# Nanobody design against a protein-glutamate methylesterase/protein-glutamine glutaminase

Actinomycetota target, possibly a single domain: MVPKCRGRAAGAVTVLTVDDQDVFRTALRELIAATPGFEQAGEAASGAEAIERAAELEPDVVLLDVRMPGMDGIETARRLNRLARPPLVVLISLDPTAAPTTECGAATFVTKQELSTARLHAIWTAHDGGGRPS

Starting nanobody (both chains are numbered sequentially): QVQLQESGGGLVQAGGSLRLSCAASGSISSFVVVGWYRQAPGKQREFVAISFGGQDFAAGSVKGRFTISRDNAKNTVYLQMNSLEPEDTAVYYCNVLHGGRNYWGQGTQVTVSA

Predicted complex (target, then binder):
Amino acid sequence: MVPKCRGRAAGAVTVLTVDDQDVFRTALRELIAATPGFEQAGEAASGAEAIERAAELEPDVVLLDVRMPGMDGIETARRLNRLARPPLVVLISLDPTAAPTTECGAATFVTKQELSTARLHAIWTAHDGGGRPS
Amino acid sequence: QVQLQESGGGLVQAGGSLRLSCAASGSISSFVVVGWYRQAPGKQREFVAISFGGQDFAAGSVKGRFTISRDNAKNTVYLQMNSLEPEDTAVYYCNVLHGGRNYWGQGTQVTVSA
């Protein structure tokens, strides 16, 4: 895992959220707004849009739904990892069996049921403080 | 499949209270997101309150006045609405996200008179 360093002093951790369902994007927006130190960079409704928006916005974190029509989250994660400034990719799904079995560049996988303000903080803290070998 | 049935709407004077109920045909403990939305005539449907990730959120316009809750034993989601204002007049819809799909109820009318 390659740590991501940002020169954003004192600034919020920026998050791009990617999910094809409007209701869940609303829930993610509210979750991020309630998470101290985090802010929404943008939203995308598809993998293709996510790649475009990530290249433009250079978010710190991408919360990425695995099961989407067309380009799924696994392929999207691979392409995000090839960007000049790859974000921390967190895959999310309602289905725990959707976790990738092969390397795709995502830092972790979280079920939508587990996702919370505390979990988001924990994921970032592990990444940002990440001198720990595993 | 999930079927949702809202109840508890009606006519109330400004400053009053109502509690909306949404009965679900499946276990609500398995629902990732449960929520209430509303739509006034001629306006887009808007978010009112959501329960997600063990946390509850309310739109800024109703924060402090409206509270979402769940009763898993009764398979019911509630919206407690206090200090109602005429601007709260709308059809209120229950929504759940389950199995990757959104399910909506038929709506219940809330009318707040001056």

All structures and binding effects described here are computer predictions, not laboratory measurements.

## Binder position 57 and the target helix at E30 to A34

The first design, G54->R + F57->V, is predicted to bind worse than the starting nanobody. Both sites are in CDR2, where G54 has no stable contact and F57 lies against target E30, L31 and A34. Valine may be too short to cover that patch, but the model cannot place the mutant reliably, and either mutation could be responsible.

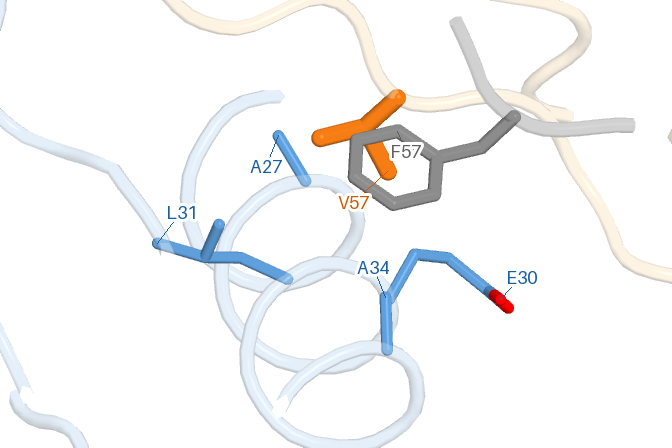
F57->V beside target A27, E30, L31 and A34, with the old side chain in gray, the new one in orange and the target's residues in blue. Only one of the repeated predictions is pictured each time, with dashes for its possible hydrogen bonds; a bond that most other predictions lack is treated as absent in the text.

With F57->I + N102->E, the predicted effect is strongly negative. Isoleucine stays hydrophobic but lacks the broad face of the ring. In CDR3, N102 hydrogen-bonds to target Q21 and touches V23, and glutamate brings a charge and cannot donate such a bond. The new binding geometry is uncertain.

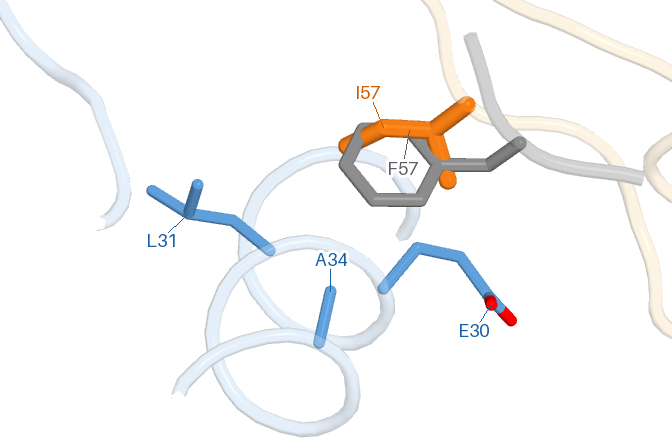
F57->I with target E30, L31 and A34.

## CDR3 and the pocket around binder position 52

G99->R + R101->D is predicted to bind better and becomes the best design so far. In CDR3, position 99 only grazes target L94 before and after, while position 101 gives up a faint contact with target Q21. Binder V33 also loses touch with target A27. These contacts do not explain the gain.

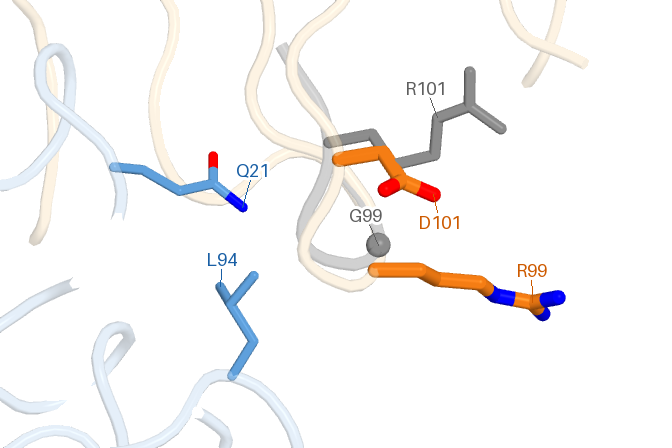
G99->R + R101->D with target Q21 and L94.

F52->M + D101->L has a large negative predicted effect. F52 in CDR2 nestles among target F24, A27, L31 and L115, whereas D101 has no lasting contact. No reliable complex emerges, but flexible methionine plausibly fills this hydrophobic pocket less well than a rigid ring.

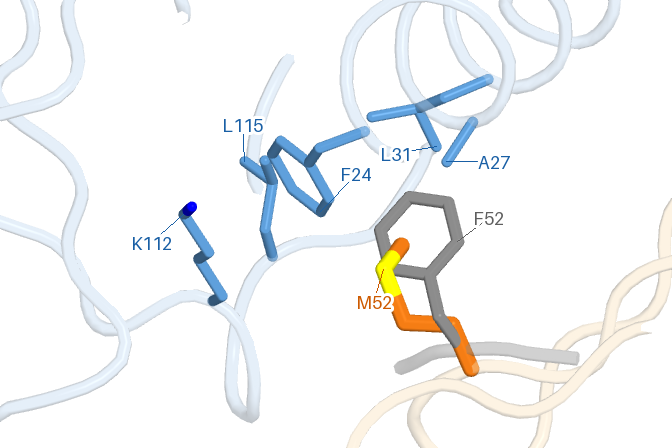
F52->M laid onto the earlier design's pose, with target F24, A27, L31 and L115.

For F52->K + A58->S, predicted binding is much worse. A58 in CDR2 only brushes target E30, so suspicion falls on the lysine, whose charge would be costly to bury in the pocket. The mutant's placement is too uncertain to confirm this.

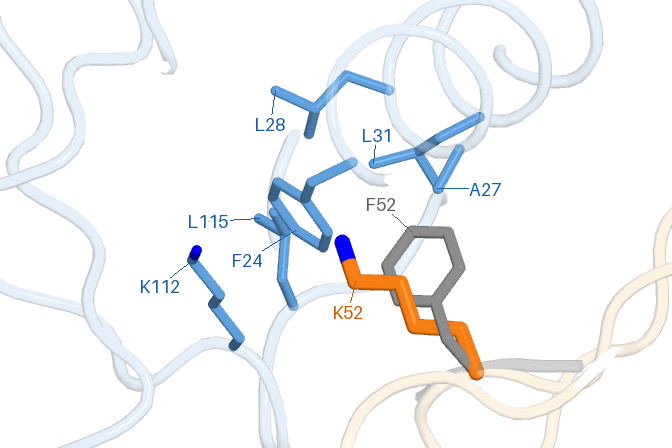
F52->K laid onto the earlier design's pose, with target F24, A27, L31 and L115.

The CDR3 pair N95->G + L97->E is predicted to bind far worse. N95 rests on target V23 and L97 on target F24. Glycine removes one side chain and glutamate puts a charge beside an aromatic ring, which may be why the model finds no dependable fit.

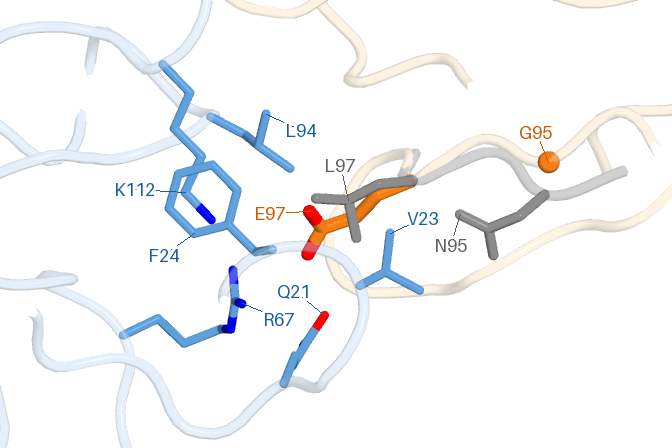
N95->G + L97->E with target Q21, V23, F24 and L94.

## The CDR2 rings and nearby positions

The predicted effect of F57->W + N95->D is sharply negative. Tryptophan keeps a ring for target E30, L31 and A34 but is bulkier, and aspartate brings a charge next to the hydrophobic target V23. With the complex unresolved, it remains open whether tryptophan alone would be tolerated.

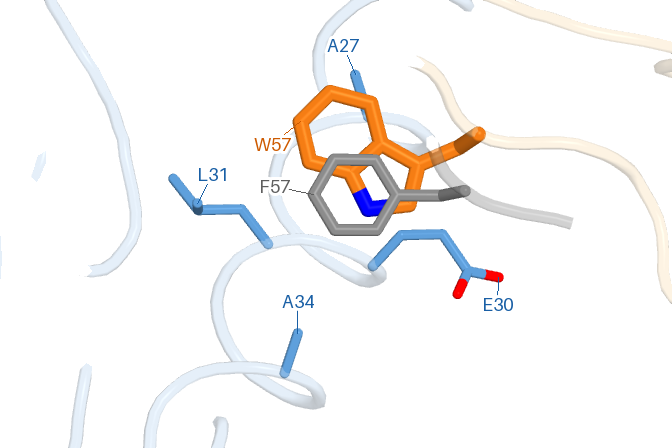
F57->W with target A27, E30, L31 and A34.

F57->K + N102->Q is also predicted to bind much worse. Lysine could in principle pair with target E30, but gives up the ring covering target L31 and A34. Glutamine lengthens the amide that bonds to target Q21. The model offers no trustworthy new contacts for either.

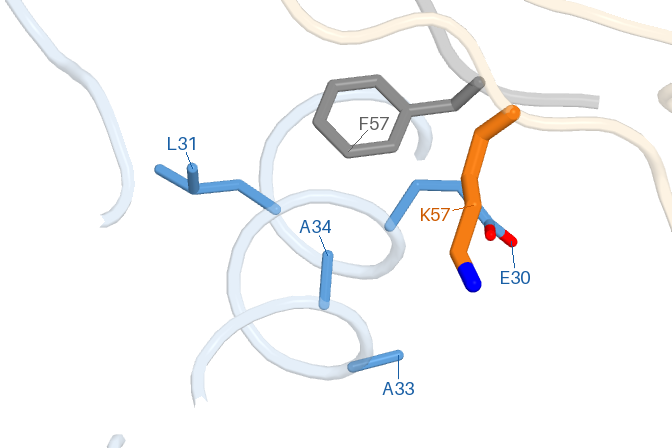
F57->K with target E30, L31 and A34.

A58->R + G100->S leaves predicted binding about the same and is not carried forward. Arginine, like alanine, only skims target E30 despite its opposite charge. Position 100 in CDR3 keeps its hydrogen bond to target Q21, which uses the binder's backbone and so needs no particular side chain.

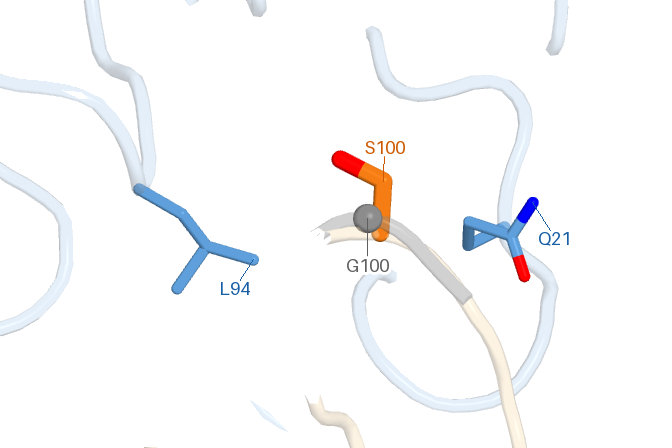
G100->S with target Q21 and L94.

Combining F52->M + F57->M gives a strongly negative predicted effect. Both rings that flank target L31 become flexible chains, and the model no longer settles on a binding position. Since methionine is also nonpolar, hydrophobicity alone seems insufficient for at least one of these sites.

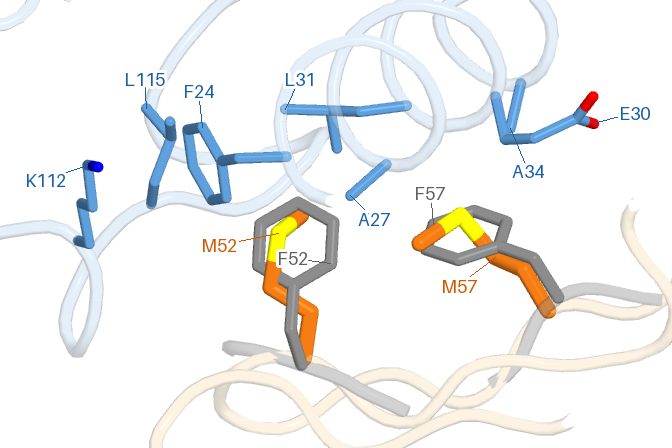
F52->M + F57->M with target F24, A27, E30, L31, A34 and L115.

F52->V + L97->T is predicted to bind far worse. Both original residues touch target F24, and both replacements are shorter, with threonine also more polar. Poorer coverage of that ring is a likely cause, though the resulting structure is unreliable.

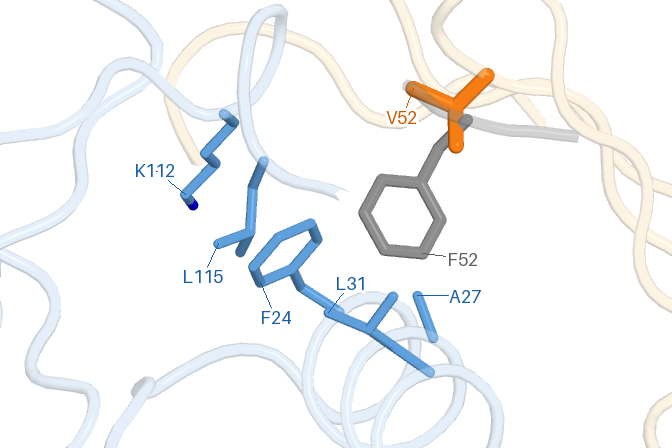
F52->V laid onto the earlier design's pose, with target F24, A27, L31 and L115.

With G53->Y + L97->P, predicted binding drops steeply. G53 in CDR2 lies just within reach of target Q113 and L115, where tyrosine may not fit. Proline shortens the side chain facing target F24 and constrains the CDR3 backbone. No credible arrangement emerges to separate these explanations.

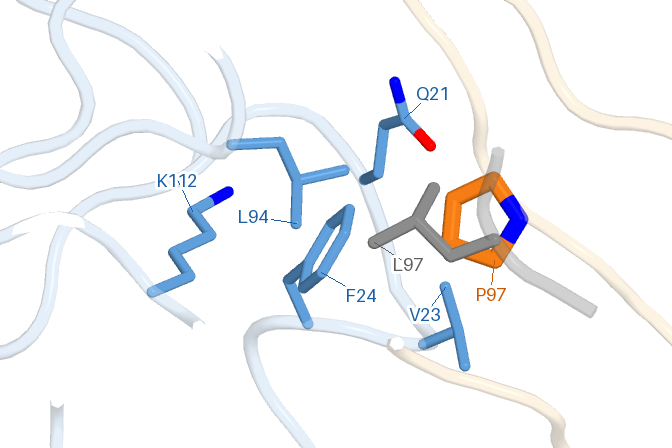
L97->P with target Q21, V23, F24 and L94.

## CDR1 and the loops around target F24 and L94

V32->D + G100->L has a large negative predicted effect. In CDR1, V32 sits against target L94, K112 and Q113, but aspartate keeps only L94 and gains no pairing with the lysine. Leucine at 100 loses the backbone bond to target Q21 and merely grazes Q21 and L94. Binder N102 also lets go of target Q21 and V23, suggesting that CDR3 shifts.

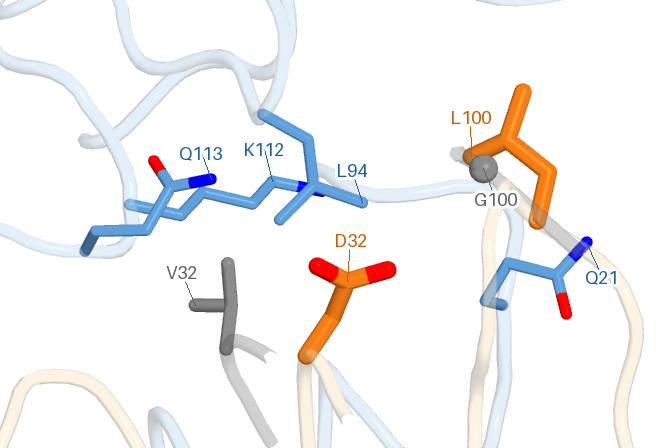
V32->D + G100->L with target Q21, L94, K112 and Q113.

L97->F + R99->N is predicted to bind much worse. It puts a larger, aromatic side chain next to target F24 and removes the arginine that brushes target L94. The model cannot position this design with confidence, and the old contacts do not show which mutation matters.

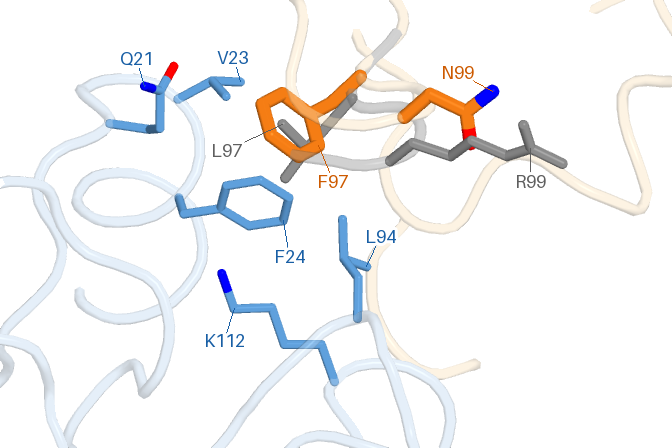
L97->F + R99->N with target Q21, V23, F24 and L94.

For G53->R + L97->G, the predicted effect is heavily negative. Arginine adds bulk near target Q113 and L115, while glycine removes the side chain resting on target F24. Crowding or a cavity could each be responsible, and the modelled complex is too doubtful to tell.

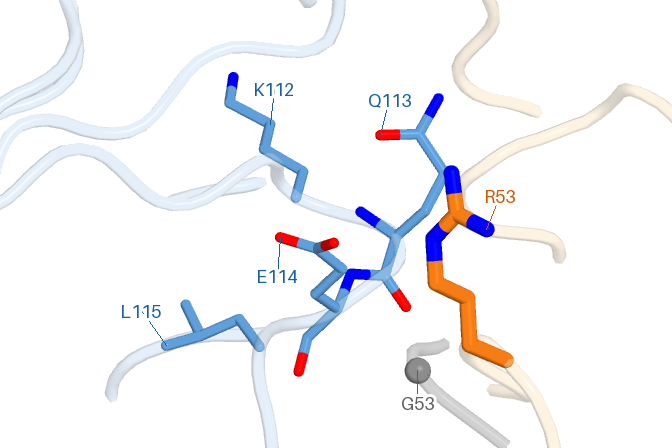
G53->R laid onto the earlier design's pose, with target K112, Q113, E114 and L115.

V33->L + G100->S is predicted to bind better and becomes the best design so far, retaining R99 and D101. In CDR1, valine reaches only target F24, whereas the longer leucine spans V23, F24 and A27. S100 keeps the backbone bond to target Q21, while binder I50 loses target T26 and binder N95 loses target V23. G100->S made little difference alongside A58->R, so better hydrophobic filling by leucine is the likelier cause, though it is never tested alone.

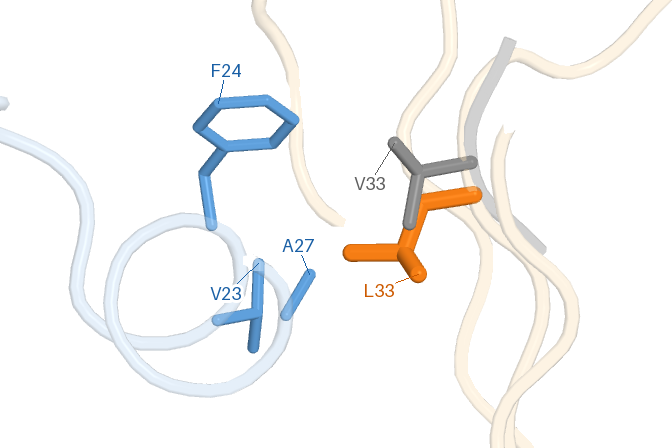
V33->L with target V23, F24 and A27.

The predicted effect of G54->R + L97->F is positive, and both mutations are kept. R54, like glycine, has no stable target contact. F97 extends leucine's contact with target F24 to Q21 and L94, and binder F52 gains target L28 and K112. Broader packing appears to outweigh the loss of the hydrogen bonds from binder S100 and N102 to target Q21. Each mutation appeared earlier in a design predicted to bind worse, so those setbacks may reflect the partners, F57->V and R99->N, or the different background.

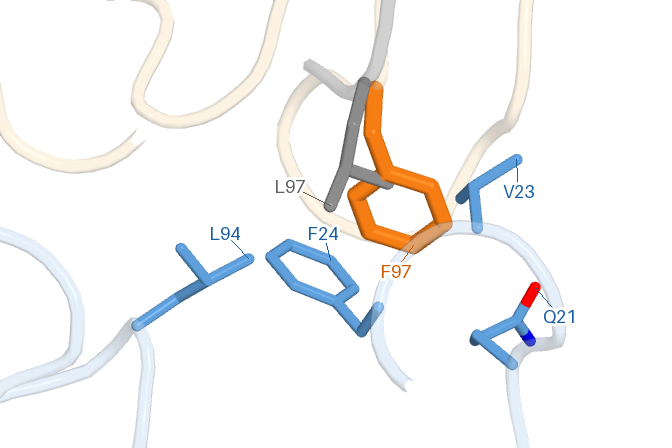
L97->F with target Q21, V23, F24 and L94.

## The interface as a whole

The best design overall carries V33->L + G54->R + L97->F + G99->R + G100->S + R101->D. It is predicted to bind far better than the start, with a confidently modelled interface.

Final sequence: QVQLQESGGGLVQAGGSLRLSCAASGSISSFVLVGWYRQAPGKQREFVAISFGRQDFAAGSVKGRFTISRDNAKNTVYLQMNSLEPEDTAVYYCNVFHRSDNYWGQGTQVTVSA

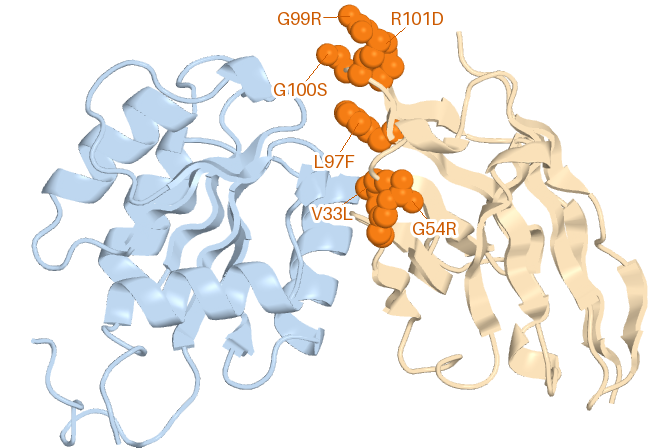
The final complex, with the target in pale blue, the binder in pale orange and side chains that differ from the start as orange spheres.

The predictions favor generous hydrophobic coverage of the target's helical face from V23 to A34. Binder F52 lies against target F24, A27, L28 and K112, and F57 covers target E30, L31 and A34. Every design replacing either ring is predicted to bind worse, although each has a second mutation. Leucine at 33 and phenylalanine at 97 complete the packing around target F24.

Around this core, binder V32 meets target L94, K112 and Q113, F47 meets target T26 and E30, I50 meets target A27, and N102 meets target V23. Binder Q55 hydrogen-bonds to the backbone of target T117, while the bonds to target Q21 appear dispensable. The predictions also favor keeping binder R99 with D101, for reasons the contacts leave unclear.

Judging from paired mutations, the predictions discourage smaller or charged side chains at binder positions 52, 57 and 97, aspartate at 32 or 95, and bulk at 53 or 100.